Side-chain swaps in a nanobody against a Lipomyces PIH1 domain protein

The site on the PIH1 N-terminal domain-containing protein from Lipomyces mixes nonpolar side chains with charged ones across helices and loops. A binder has to cover the greasy surface without burying charges that lack a partner. All structures and outcomes here are computed, and none comes from an experiment.

Target sequence: MLNEGEYSLVPSSGFVVKTALEVPMTDPPASAGTKVFLNICYNKRVPEAPGGFEKIEEAIMRDDWAIPVIVSSAREDTDKAGSKCLVYDCCANTKILQYALRDSNVRLVLIESCLEVAEHHAGTVFSRGILSTTTAYS

Starting nanobody: QVQLQESGGGLVQAGGSLRLSCAASGSTFGIVRMGWYRQAPGKQRELVAVINRGVPGYADSVKGRFTISRDNAKNTVYLQMDSLRPEDTAVYYCNALRGLGSGEEYWGQGTQVTVSS

The two are predicted to dock like this:
Amino acid sequence: MLNEGEYSLVPSSGFVVKTALEVPMTDPPASAGTKVFLNICYNKRVPEAPGGFEKIEEAIMRDDWAIPVIVSSAREDTDKAGSKCLVYDCCANTKILQYALRDSNVRLVLIESCLEVAEHHAGTVFSRGILSTTTAYS
Amino acid sequence: QVQLQESGGGLVQAGGSLRLSCAASGSTFGIVRMGWYRQAPGKQRELVAVINRGVPGYADSVKGRFTISRDNAKNTVYLQMDSLRPEDTAVYYCNALRGLGSGEEYWGQGTQVTVSS
Repeated sequence: MLNEGEYSLVPSSGFVVKTALEVPMTDPPASAGTKVFLNICYNKRVPEAPGGFEKIEEAIMRDDWAIPVIVSSAREDTDKAGSKCLVYDCCANTKILQYALRDSNVRLVLIESCLEVAEHHAGTVFSRGILSTTTAYS
Repeated sequence: QVQLQESGGGLVQAGGSLRLSCAASGSTFGIVRMGWYRQAPGKQRELVAVINRGVPGYADSVKGRFTISRDNAKNTVYLQMDSLRPEDTAVYYCNALRGLGSGEEYWGQGTQVTVSS
């Protein structure tokens, strides 16, 4: 893709967050319930979280948690059932993987950081209640 | 583990305003979403407004009239309801999600809002 960004969002050993629009989206138009997929991948060029991951519980308690992530604009695609869906490609620092696999709080913060950026791009909210994850394996 | 307490409901004339509050207490660590749903007699419960840590979302029927806000320090969500109509009459429920996906969902007891013509 002819993107002027410095980063490649090439999927490798990552995972997919499946969710849906809680409220309709205007641009592109999409109704509530439209599936949303976040492809979360890793790249060493994305900055690490300030202060590392050992203190993530303290950061969550202070409501002062953010992981640097890069999130694309939406692209439209078709799910396995043939229905329209929205896809966001997300990238976080490679070192987060080992922490996210071992600490559910780090995984929560990673996923929430990606969702928040994607929601800002979309101008709407995504479901947290029907959210699921799967391994992004090719 | 999480208790939700609604307040602010009542009787109001059409065109009037009400402000609902919902305070979360207990194990509030990890609440990722709070919101308001409503249920009118004989109808299914429906989403009114939701707020994650980011952009709020509104049902089409209330957009422009209702405003949701959140005070994270108090774990409290507010619903400012303006330009109320008789069709807004319902029991309003506060909802919170702790965690993601199959996480823990909590509901308040509900507060009645009645809008008279």

Numbering is sequential along each chain, without an antibody scheme. Initially, binder F29 rests on target I60, M61 and N105, and binder L100 on target L108, I111, R128 and L131. Binder R33 and R53 supply salt bridges. Each trial modifies the template, meaning the best design so far, and is compared with it.

Trial 1. Swapping L to D at position 97, in CDR3, sends computed binding far down. Binder L97 lies against target R128, whereas the variant has no reliable placement. Aspartate could in principle pair with arginine, but nonpolar contact may matter more here.

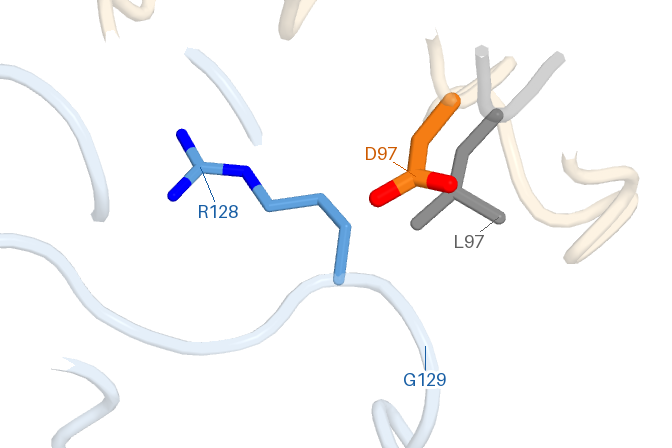
L to D at position 97 is shown near target R128 and G129, with the old side chain gray, the new one orange and target residues blue. Here and below, any dashes link polar atoms that lie close in one sampled model; only those that persist from model to model count as bonds in the text.

Trial 2. With R to W at position 33, N to R at position 52 and L to F at position 100, the design comes out far behind in the prediction. The swaps replace the binder residues that form a salt bridge to target E22, a hydrogen bond to E119 and packing around L108, respectively. No dependable complex emerges, and the individual effects cannot be separated.

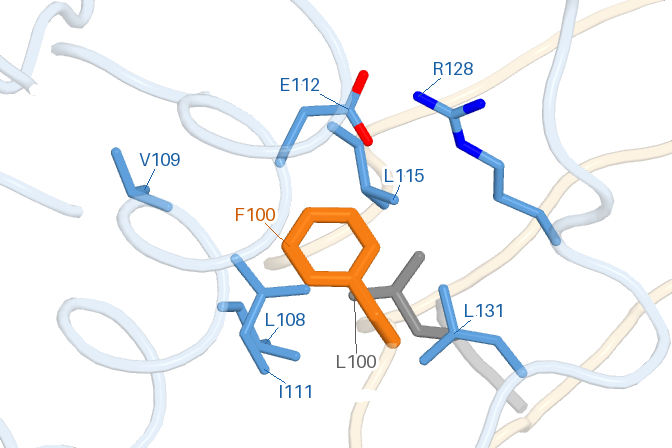
L to F at position 100 is shown with target residues including L108, I111, R128 and L131.

Trial 3. Combining R to L at position 33, R to L at position 53 and L to I at position 97 makes the nanobody far less likely to bind, by the model. Leucines cannot reproduce the salt bridges from binder R33 to target E22 or from binder R53 to target D63 and E116. Lost charge pairing is a plausible cause, though the variant's placement is uncertain and no swap is isolated.

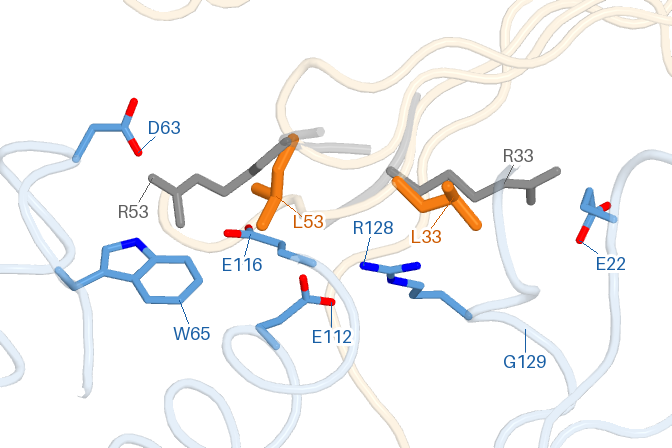
R to L at positions 33 and 53 is overlaid on the template's pose, near target E22, D63, W65 and E116.

Trial 4. L to E at position 97 is expected to give a much weaker binder. Packing against target R128 again gives way to an unsettled complex. Glutamate reaches farther than aspartate yet also fares badly, suggesting that the trouble is the carboxylate rather than its reach.

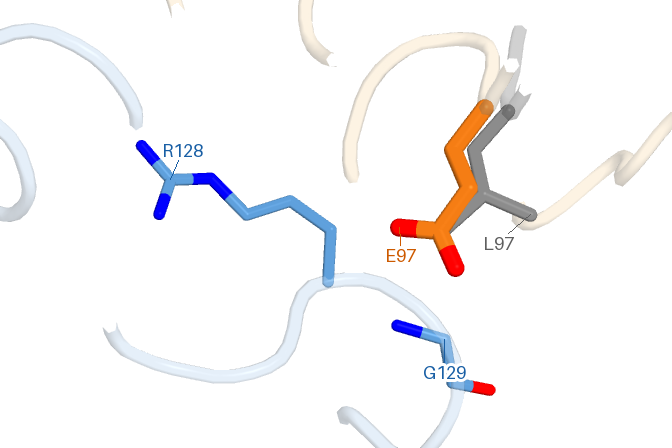
L to E at position 97 appears beside target R128 and G129.

Trial 5. After R to E at position 98, computed binding goes down. Binder R98 has no persistent target partner and the variant cannot be placed with confidence, so contacts do not explain the loss.

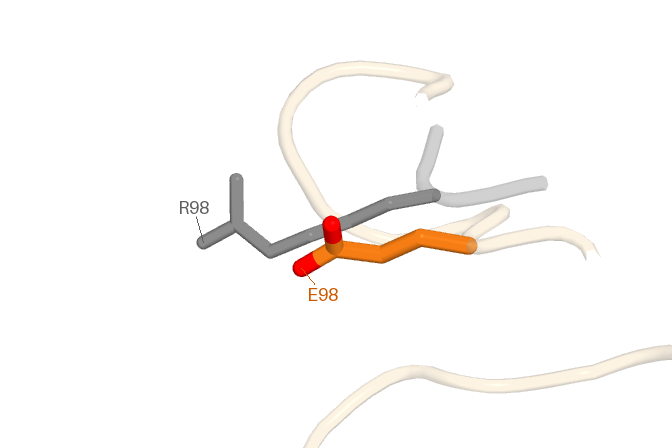
R to E at position 98 is shown, with no target residue close enough to draw.

Trial 6. R to W at position 53, in CDR2, falls far behind in the prediction. The arginine pairs with target D63 and E116 and leans on W65; with tryptophan, no clear binding mode appears. An aromatic ring probably cannot replace a positive charge between these acids.

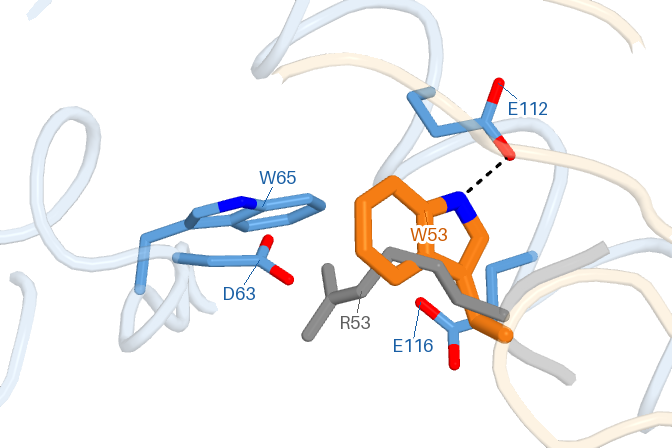
R to W at position 53 is shown among target D63, W65, E112 and E116.

Trial 7. N to P at position 52 sends computed binding far up. Proline gives up the hydrogen bond to target E119, keeps contact with R128 and adds packing against V125. A compact side chain meeting this valine seems worth more than the polar bond, and proline may also stiffen CDR2. This variant replaces the starting design as the template.

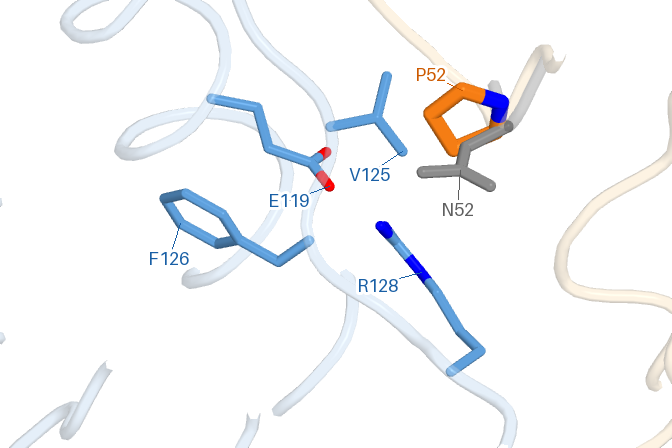
N to P at position 52 is shown with target E119, V125, F126 and R128.

Trial 8. F to S at position 29, P to N at position 52 and G to R at position 54 together yield a much weaker predicted binder. Binder S29 loses the ring's contacts with target I60 and N105. Binder N52 trades target V125 and R128 for E116 and the E119 hydrogen bond. Binder R54 only grazes target W65 and E116, much as glycine grazes E116. The lost packing at 29 and 52 is a likely cause.

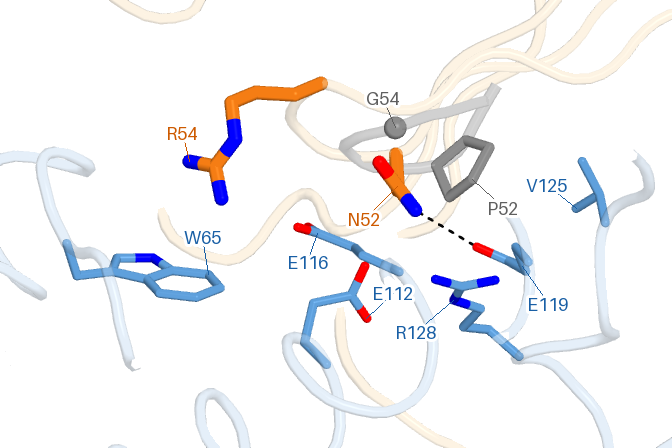
P to N at position 52 and G to R at position 54 appear near target W65, E116, E119 and V125.

Trial 9. G to K at position 57, Y to F at position 58 and G to L at position 99 lower computed binding. Where the glycines make only glancing contact, binder K57 meets target G123 and V125, and binder L99 meets target I60, W65 and E112. Either ring at 58 just brushes target V23. The nanobody sits differently, so the new contacts may come at the expense of overall fit.

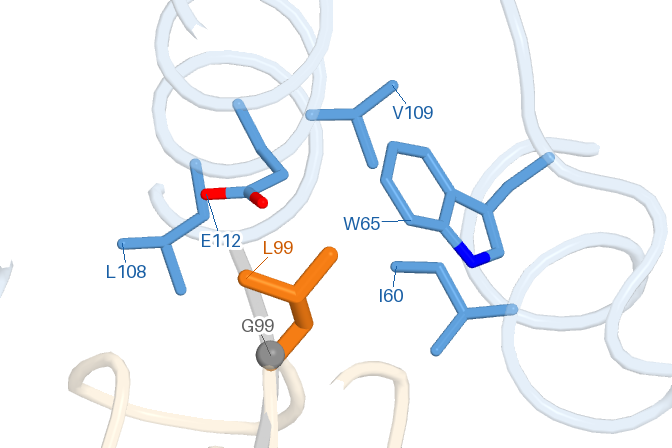
G to L at position 99 is shown near target I60, W65 and E112, with the old binder overlaid on the new pose.

Trial 10. A variant with Y to M at position 58, L to N at position 97 and G to Y at position 101 is far less likely to bind, by the model. In the template, binder Y58 skims target V23, while binder L97 and G101 engage target R128 through packing and a backbone-to-backbone hydrogen bond. The variant has no trustworthy pose; disturbing both R128 partners could be why.

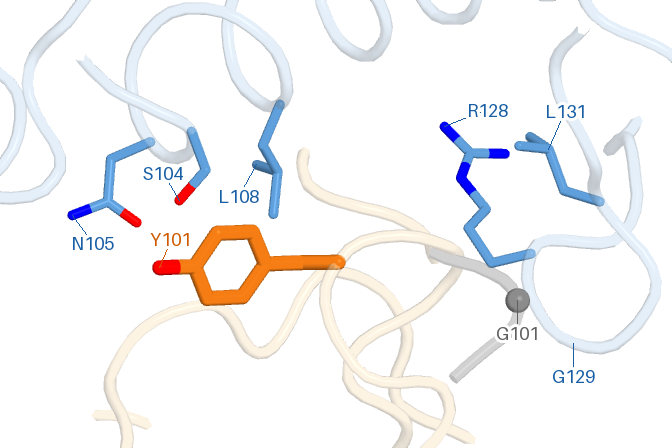
G to Y at position 101 is overlaid on the template's pose, near target N105, L108, R128 and L131.

Trial 11. With P to Y at position 52, computed binding drops steeply. Proline fits against target V125 and R128, whereas tyrosine leaves the complex unresolved. Its large ring may not fit the space.

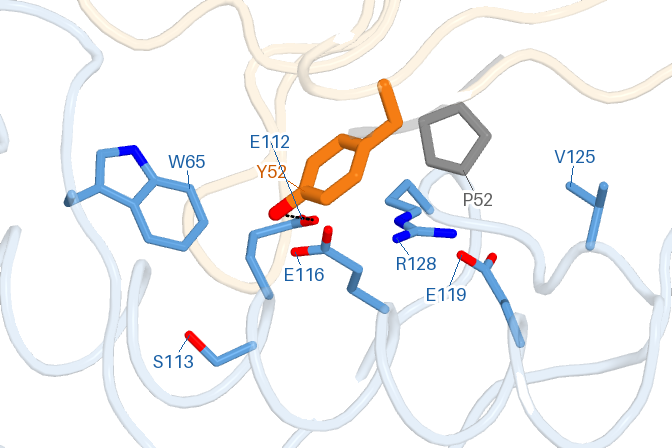
P to Y at position 52 appears with target residues including E116, E119, V125 and R128.

Trial 12. G to F at position 99 comes out far behind in the prediction. Glycine scarcely reaches target L108, while the ring contacts L108, I111, E112 and L131. The nanobody shifts and gains contacts with target E22 and V109, but binder F29 loses target N105, and binder V32 loses target L108 and R128. The added bulk appears to disturb how the loops sit.

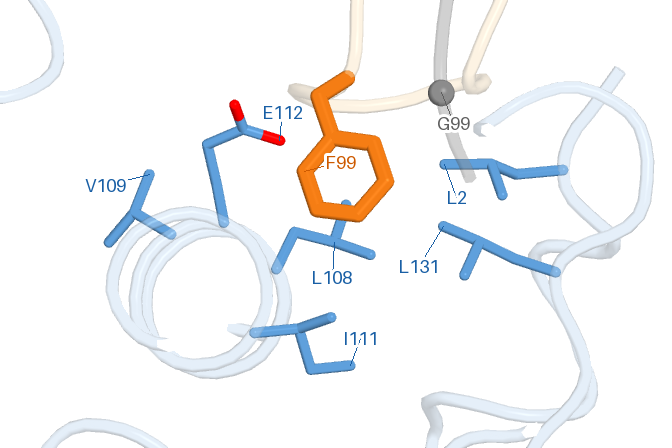
G to F at position 99 is shown beside target L108, I111, E112 and L131.

Trial 13. G to V at position 57 is expected to weaken binding. Light contact with target V23 and V125 becomes packing against G123. The pose moves, bringing CDR1 new contacts with target D63 and V125 but costing the same F29 and V32 contacts as in trial 12. Glycine's small size or backbone freedom may suit this position.

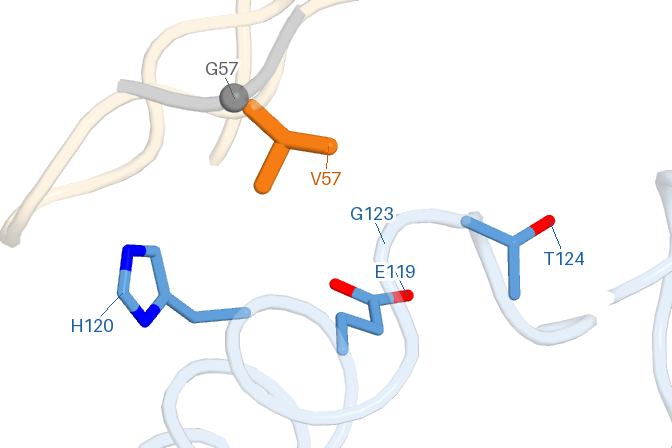
G to V at position 57 is shown near target G123 and T124, with the old binder overlaid on the new pose.

Trial 14. G to R at position 103 raises computed binding. Glycine has no lasting contact, whereas arginine reaches the backbone of target R128 with a hydrogen bond. As the pose adjusts, binder L47 meets target E22, binder L100 meets target V109, and the backbone of binder G101 bonds to target N105. The F29 and V32 contacts lost in trials 12 and 13 disappear here too, so their loss alone cannot explain those outcomes. R103 joins P52 in the template.

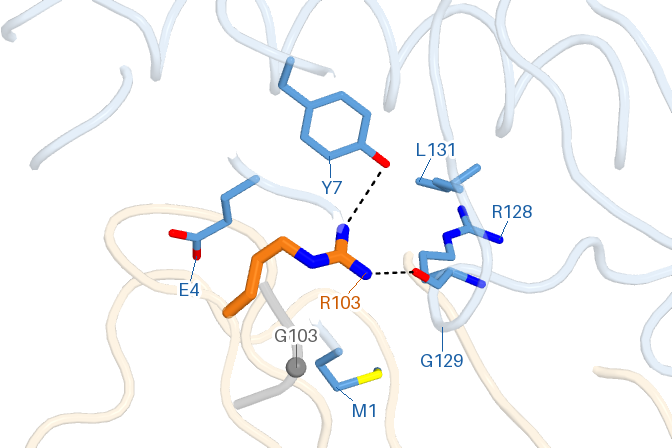
G to R at position 103 is shown near target R128, G129 and L131, with the old binder overlaid on the new pose.

Trial 15. On the updated template, G to F at position 99 gives a much weaker predicted binder. Faint contact with target L108 becomes packing on L108, V109 and E112, but the nanobody shifts. Binder F29, P52 and V55 lose target I60, V125 and E119, respectively. On both templates, a ring here seems to cost more than it adds.

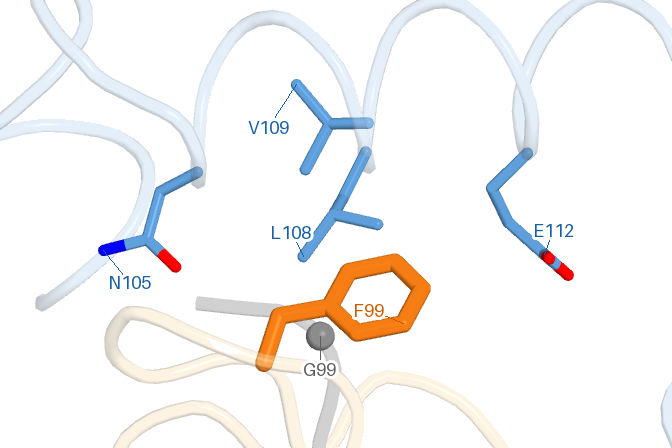
G to F at position 99 is shown near target L108, V109 and E112, with the old binder overlaid on the new pose.

Trial 16. P to T at position 52, G to R at position 54 and L to F at position 100 come out ahead in the prediction. Binder T52 keeps the contact with target V125, and binder R54 lies along target E116 and H120, where glycine hardly reaches E116. Binder F100 retains target L108 and V109 and extends to I60, W65 and E112, plausibly covering this largely nonpolar patch more fully.  Elsewhere, target D63 exchanges its salt bridge with binder R53 for a hydrogen bond to the backbone of binder G30. Binder V55 trades target H120 for T124, and binder R103 gains target L108. All three swaps enter the template, and none can be credited alone.

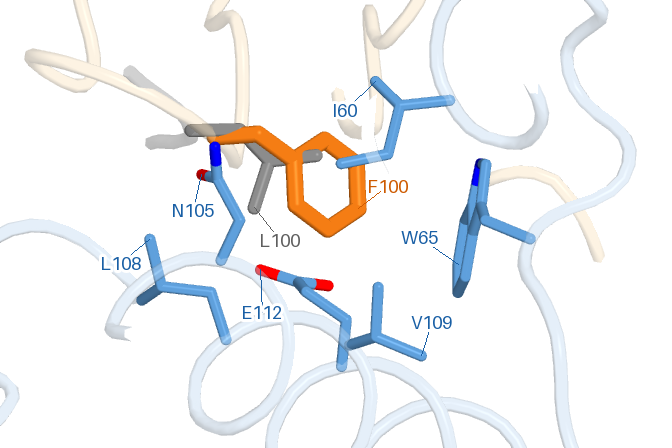
L to F at position 100 is shown among target I60, W65, L108, V109 and E112.

Trial 17. G to K at position 30, V to F at position 50 and T to I at position 52 make binding far less likely, by the model. In the template, the backbone of binder G30 bonds to target D63, while binder V50 and T52 share target V125. The variant finds no convincing pose. Every swap adds bulk, so crowding is possible, but its source is unresolved.

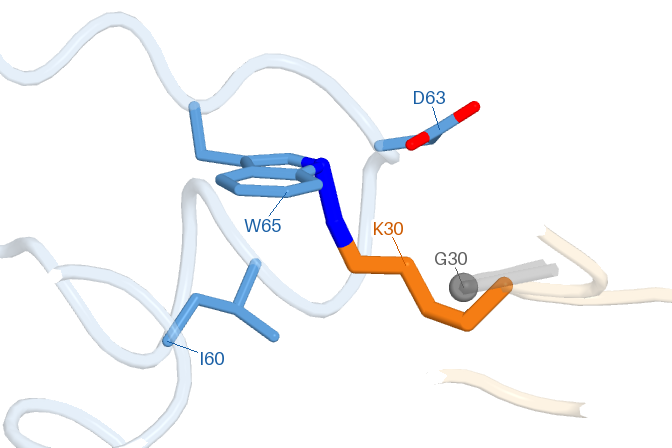
G to K at position 30 appears beside target I60, D63 and W65.

The best design is that of trial 16, which differs from the start by T52, R54, F100 and R103. Its interface is confidently modelled, and it is expected to be a far stronger binder than the starting nanobody.

Final sequence: QVQLQESGGGLVQAGGSLRLSCAASGSTFGIVRMGWYRQAPGKQRELVAVITRRVPGYADSVKGRFTISRDNAKNTVYLQMDSLRPEDTAVYYCNALRGFGSREEYWGQGTQVTVSS

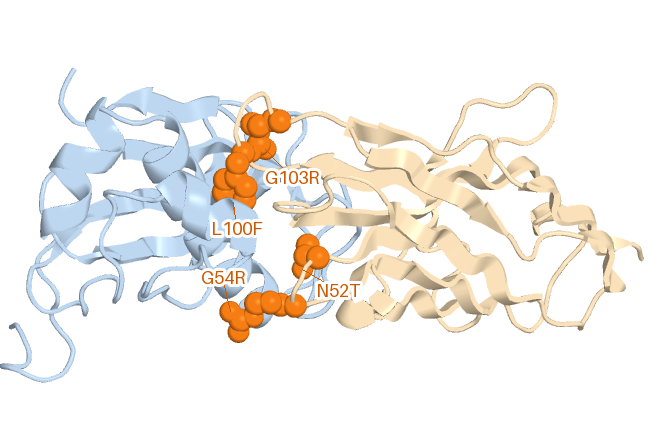
The final complex is shown with the target pale blue, the binder pale orange and side chains that differ from the start as orange spheres.

The predictions favor nonpolar packing flanked by arginines. Aromatic binder F29 and F100 cover target I60, M61, W65, L108 and V109. Binder V50 and a compact residue at 52, proline or threonine, meet target V125, while nonpolar binder L97 rests on target R128. Binder R33, R53 and R103 pair with target E22, E116 and E112, respectively, with R103 also bonding to the R128 backbone and binder R54 lying along target E116 and H120. Binder glycines 30 and 101 supply backbone hydrogen bonds.

The predictions disfavor acids at binder positions 97 and 98, tryptophan at 53, tyrosine at 52, and bulk in place of glycine at 57 or 99, even when that bulk adds local contacts.